# A nanobody against a bacterial PqqD family protein

The target was a bacterial PqqD family protein: MSTPNEAPSLETAYRPRAELQSTVMEGEAVIVDLKSNLYFTLNATGTLVWETLERGAPLREAVARLQEHFEVTEAQARADVESLAKELLSSGLIHPRAD

The starting nanobody, numbered sequentially along its chain, was: EVQLVESGGGLVEAGGSLRLSCVASGLTFSSYDMAWFRQVPGQEREFVSHISSSGYISYYADSVKGRFTISRDNAKNAMYLQMNELKPDDTAVYYCAASRRRLLRIASEGAYDFWGQGTQVTVSS

Predicted structure:
Amino acid sequence: MSTPNEAPSLETAYRPRAELQSTVMEGEAVIVDLKSNLYFTLNATGTLVWETLERGAPLREAVARLQEHFEVTEAQARADVESLAKELLSSGLIHPRAD
Amino acid sequence: EVQLVESGGGLVEAGGSLRLSCVASGLTFSSYDMAWFRQVPGQEREFVSHISSSGYISYYADSVKGRFTISRDNAKNAMYLQMNELKPDDTAVYYCAASRRRLLRIASEGAYDFWGQGTQVTVSS
């Protein structure tokens, strides 16, 4: 039996929805959902993850980027990336890339 | 113990100005996004303005854009709301709110984890 509600895979690439616009100022992102007119902000760690996803890179690259810029263990960086990806999915801001 | 304390409310004539302050304690203020919400009795809280933890990003509800200015002074653990060209429709209790979430839906009341007790603003016609 499969477990359809597993955590996002670090090897999966995700993409922001096409209806979004974002900008980064001083390491903080603002995201505008043009379809819903909702506004979101990301803190510094979230912004690094978001920028990685915008480039089309897999989640594991976001883990490496967090470790380059913050004093975190790999385990903590992985947990942060997985948790943020879940938040972004549930908020409708990203989707898995179709392969 | 996190505390947010608003001040600066009062009675003012239409067209006048007020400046609200929110002083925070019990948290690392510079790590928090801050917001102002307001509430008229019998209605849900309404988003007014948001400022990011760094102070470089701010956002306003359409109803106050151009009249209100949000700011913060992280050295003083304080956030401010300069309210100009006040209208009777601005009459409400104004609340300070704080969030340290990685992803923050700016205008969502539920996105904020700490709240002040509010300060009354009354705009007479």

All structures and outcomes below were predicted by computation, not measured in experiments.

## CDR3 along the target's strand

The first variant combined R102Y, R105A and I106F in the binder's CDR3 and ranked far worse than the starting design. Y102 kept the backbone hydrogen bond to target N43 but gave up arginine's salt bridge to target E87 and hydrogen bond to S83. A105 no longer reached target L38, while F106 met target Y39, F40 and T41 as isoleucine had. No single mutation could be blamed.

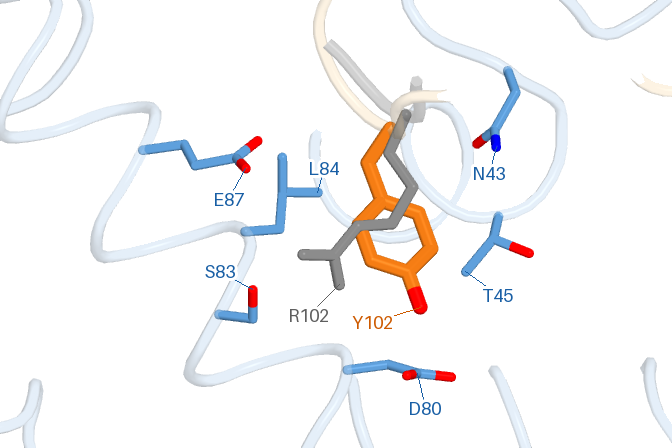
R102Y is shown near target N43, D80, L84 and E87, with the old side chain gray, the new one orange and target residues blue. In every panel, a dashed line is a polar contact in that particular model; only those that persist from model to model count as bonds in the text.

I106S alone scored far below the starting design. I106 had made a backbone hydrogen bond to target Y39 and rested against Y39, F40 and T41; with serine, the binder could not be reliably placed. This stretch of strand probably needed nonpolar cover that a small hydroxyl side chain could not supply.

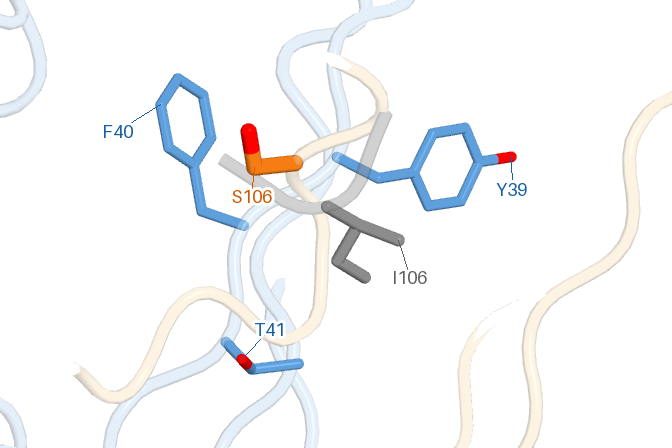
I106S is laid onto the earlier design's pose beside target Y39, F40 and T41.

Together, S31T, R102I and I106V outperformed the starting design in silico and became the running best. I102 lost arginine's polar side-chain interactions but kept the backbone bond to target N43 and lay against N43, D80 and L84. V106 preserved isoleucine's contacts, and CDR1 position 31 had no lasting contact before or after. Binder S54 also gained a backbone hydrogen bond to target E28. Compact, branched side chains may have suited CDR3, although no mutation was isolated.

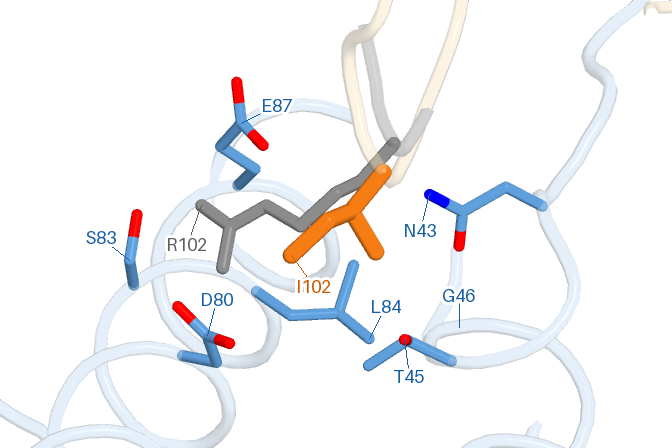
R102I is shown with target N43, D80, S83, L84 and E87.

Adding S99A gave a variant that ranked better and became the new running best. Neither residue at this CDR3 position steadily touched the target, so the contacts did not explain the gain.

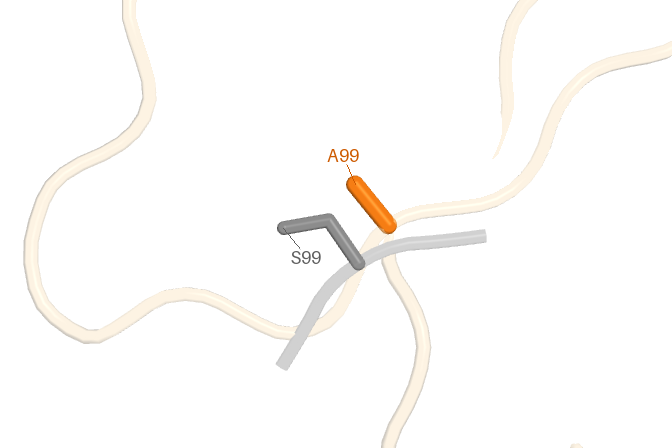
S99A is shown with no target residue close enough to be drawn.

R105K ranked about level with the running best and was not kept. Lysine lay against target L38 and F40 as arginine had, suggesting that a long, flexible, positively charged side chain served here with or without the guanidinium group.

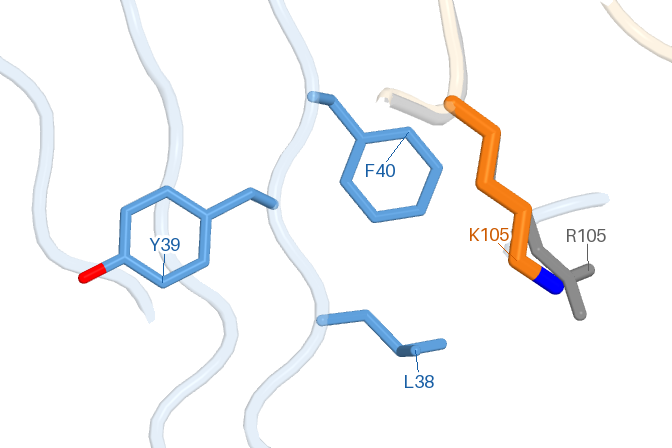
R105K is shown beside target L38, Y39 and F40.

With R105Y, predicted binding was weaker than for the running best. Tyrosine also met target L38 and F40, so no lost partner accounted for the decline. A rigid ring may have followed this surface less well than arginine or lysine, or the positive charge may have mattered.

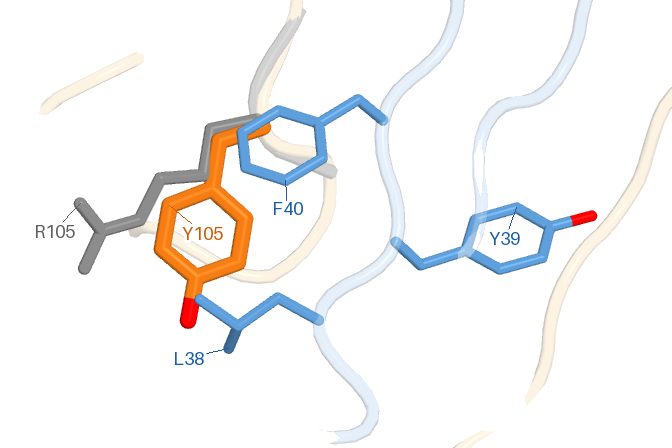
R105Y is shown beside target L38, Y39 and F40.

The combination of R100F, I102R and V106I scored below the running best. The restored R102 formed a salt bridge to target D80 and a hydrogen bond to S83 but lost isoleucine's contact with L84. I106 kept valine's partners, and binder position 100 remained without steady contact. The added polar bonds thus brought no net benefit in this combination, though R100F obscured the effect of the two reversions.

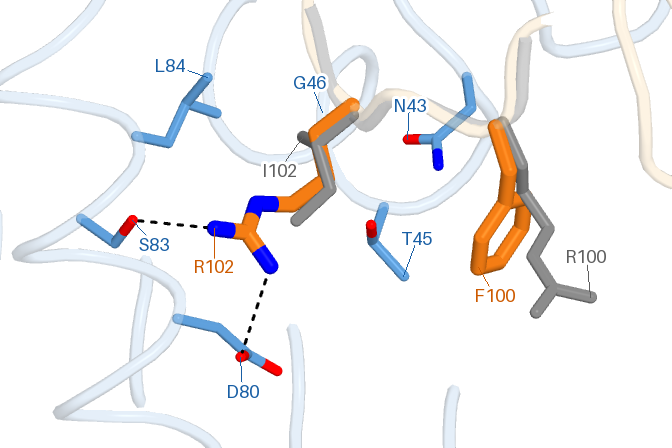
I102R and R100F are shown with target N43, D80, S83 and L84.

## CDR2 and CDR3 around target Y39 and F40

A variant carrying Y59R, I102S and R105N ranked far worse than the running best. Binder Y59, in CDR2, had touched target Y39, while I102 had met target N43 and L84, and R105 target L38 and F40. No dependable complex emerged for the variant, perhaps because nonpolar surface was reduced at several sites at once.

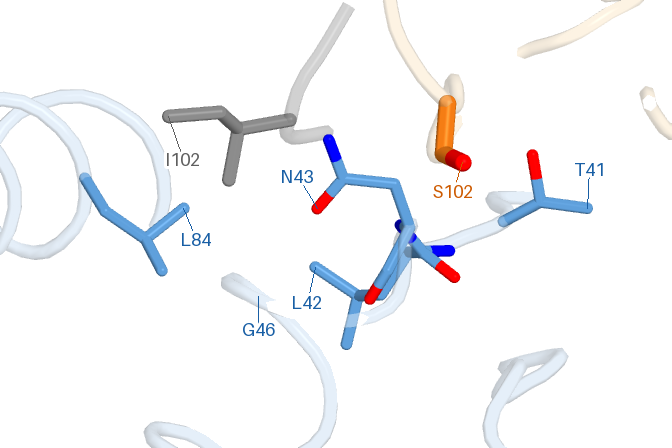
I102S is overlaid on the earlier design's pose near target L42, N43 and L84.

Predicted binding was much weaker with S53N, R101K and R105H. N53 still hydrogen-bonded to target E28, K101 grazed target N43 as arginine had, and H105 stayed against target L38 and F40. These contacts revealed neither why the variant fell nor which mutation was responsible.

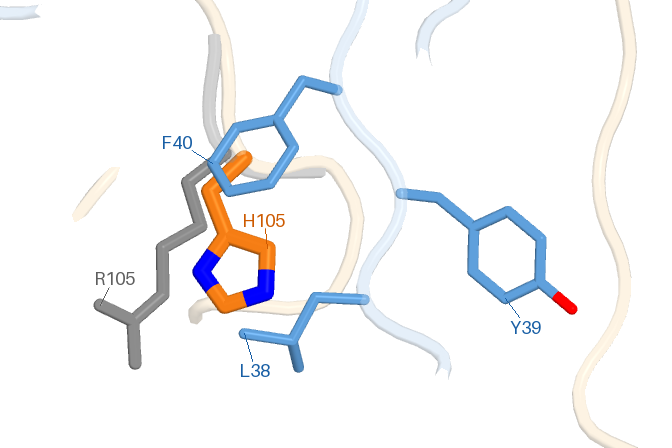
R105H is shown with target L38, Y39 and F40.

V106K underperformed the running best in silico by a wide margin. Valine had fitted against target Y39, F40 and T41, whereas the lysine variant had no well-defined binding geometry. A long, charged side chain was presumably hard to bury where the two backbones paired.

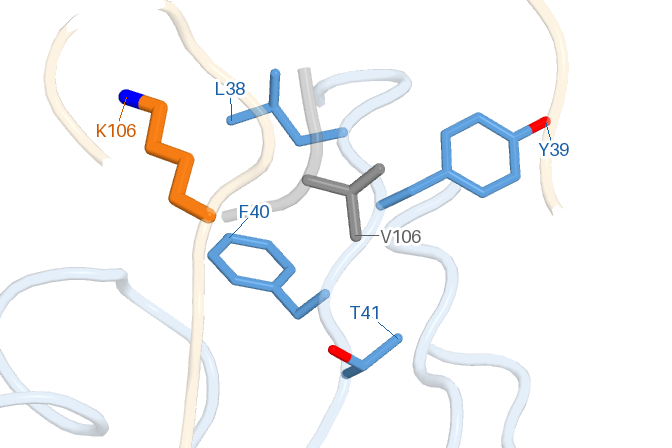
V106K is laid onto the earlier design's pose beside target L38, Y39, F40 and T41.

L103W, in CDR3, scored far below the running best. Leucine had occupied a largely hydrophobic site between strand and helix, lined by target F40, L42, E87, L88 and L93. Tryptophan touched all of these and target L84 as well. Its bulky ring probably fitted the site poorly despite the wider contact.

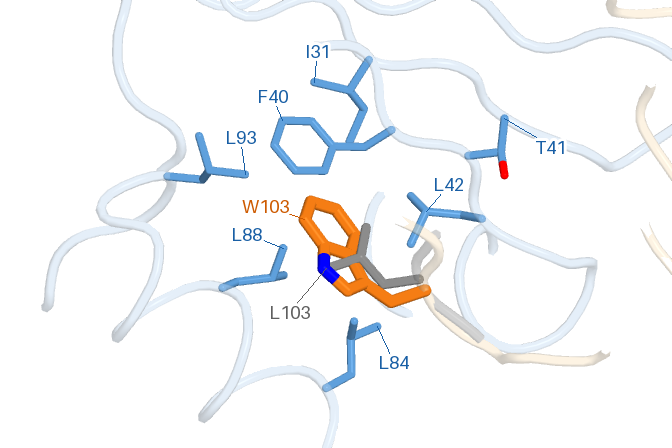
L103W is shown among target F40, L42, L84, L88 and L93.

Y59T ranked better and was carried forward as the running best. Threonine retained the contact with target Y39, and nearby binder I57 gained one with target A29. The smaller side chain may have let CDR2 settle more closely against the target.

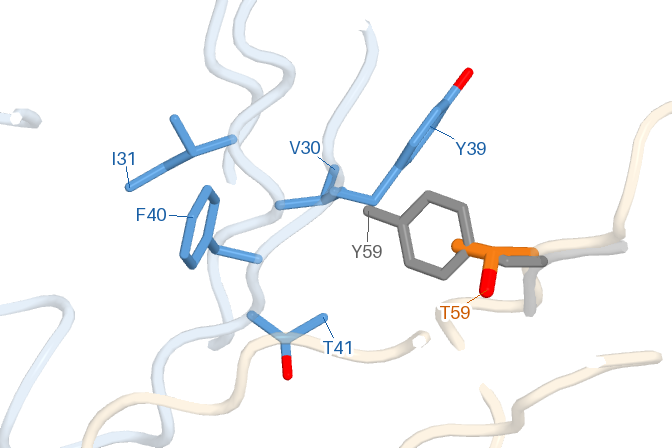
Y59T is shown near target V30, Y39, F40 and T41.

Y56G, L104M and R105H together ranked far worse than this new running best. Y56 had leaned on target E26, but glycine only brushed M25 and E26. M104 kept the backbone hydrogen bond to target T41 and H105 kept arginine's partners, while binder V106 lost contact with target F40. R105H had now appeared in two poorly ranked combinations, but never alone, so its share was uncertain.

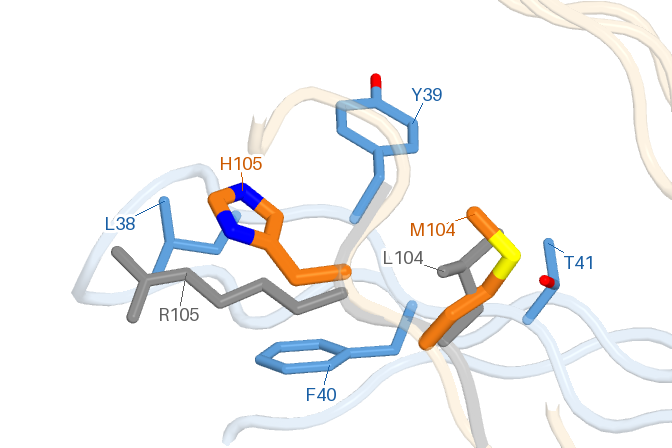
R105H and L104M are shown with target L38, Y39, F40 and T41.

## Hydrogen bonds at target E28 and the strand edge

With S53D in CDR2, predicted binding was weaker. Serine's hydrogen bond to target E28 gave way to a carboxylate close to that glutamate, and the like charges probably repelled. Binder I57 also lost its contact with target A29, and binder T59 its contact with target Y39.

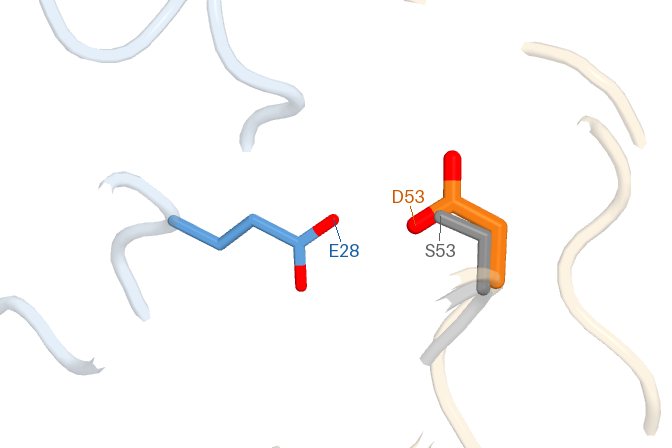
S53D is shown beside target E28.

V106P scored far below the running best. Proline, which has no backbone NH to donate, lost the hydrogen bond to target Y39 and only skimmed Y39, F40 and T41. The disturbance appeared to spread: binder D33 lost its hydrogen bond to target T41, and binder I57 parted from target M25 and A29, although binder I102 gained contact with target D80.

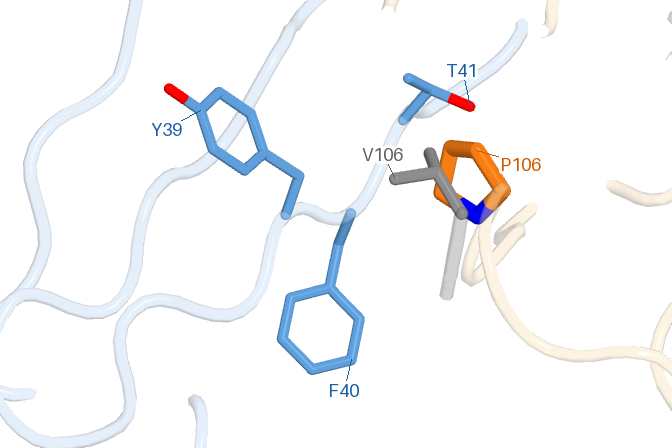
V106P is shown with target Y39, F40 and T41.

S52Q, in CDR2, heavily underperformed the running best in silico. Serine had hydrogen-bonded to target E28; glutamine merely lay against it and bonded instead to the backbone of target L42. The longer side chain seemed to overshoot a partner that the short hydroxyl had matched.

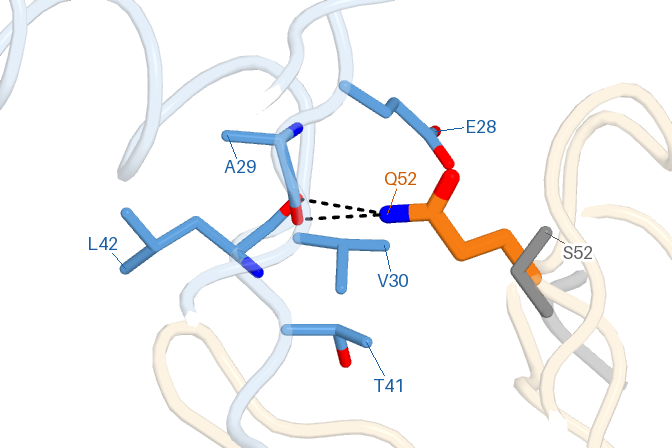
S52Q is shown near target E28, V30, T41 and L42.

## The whole interface

The best design overall carried S31T, Y59T, S99A, R102I and I106V. It ranked far better than the starting design, and its interface was predicted with confidence.

Its sequence was: EVQLVESGGGLVEAGGSLRLSCVASGLTFSTYDMAWFRQVPGQEREFVSHISSSGYISTYADSVKGRFTISRDNAKNAMYLQMNELKPDDTAVYYCAAARRILLRVASEGAYDFWGQGTQVTVSS

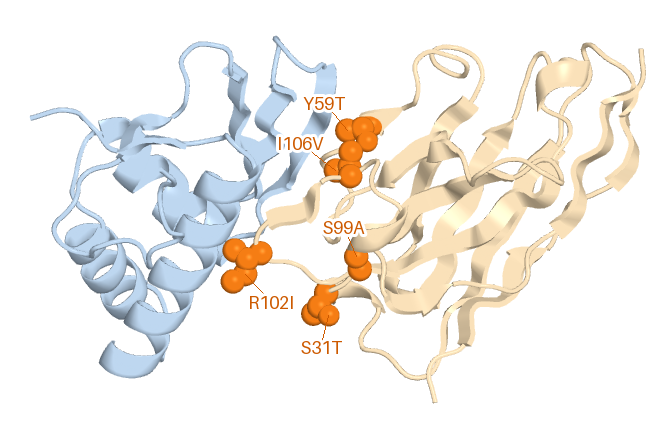
The final complex is shown with the target pale blue, the binder pale orange and the side chains that differ from the start as orange spheres.

The predictions favored a CDR3 that paired its backbone with the target, joining binder positions 102, 104 and 106 to target N43, T41 and Y39. Moderately sized aliphatic side chains suited this arrangement: leucine at 103 in the hydrophobic site, and isoleucine at 102 with valine at 106, though those two were never tested separately. Position 105 did best with arginine or lysine across target L38 and F40. In CDR2, the favored design had serines at 52 to 54 around target E28, Y56 against target E26, I57 over target M25 and V30, and threonine at 59 beside target Y39. In CDR1, binder D33 hydrogen-bonded to target T41.

The changes to avoid in the binder, according to the predictions, were serine, lysine or proline at 106, tryptophan at 103, tyrosine at 105, a longer side chain such as glutamine at 52, and a negative charge at 53 next to target E28.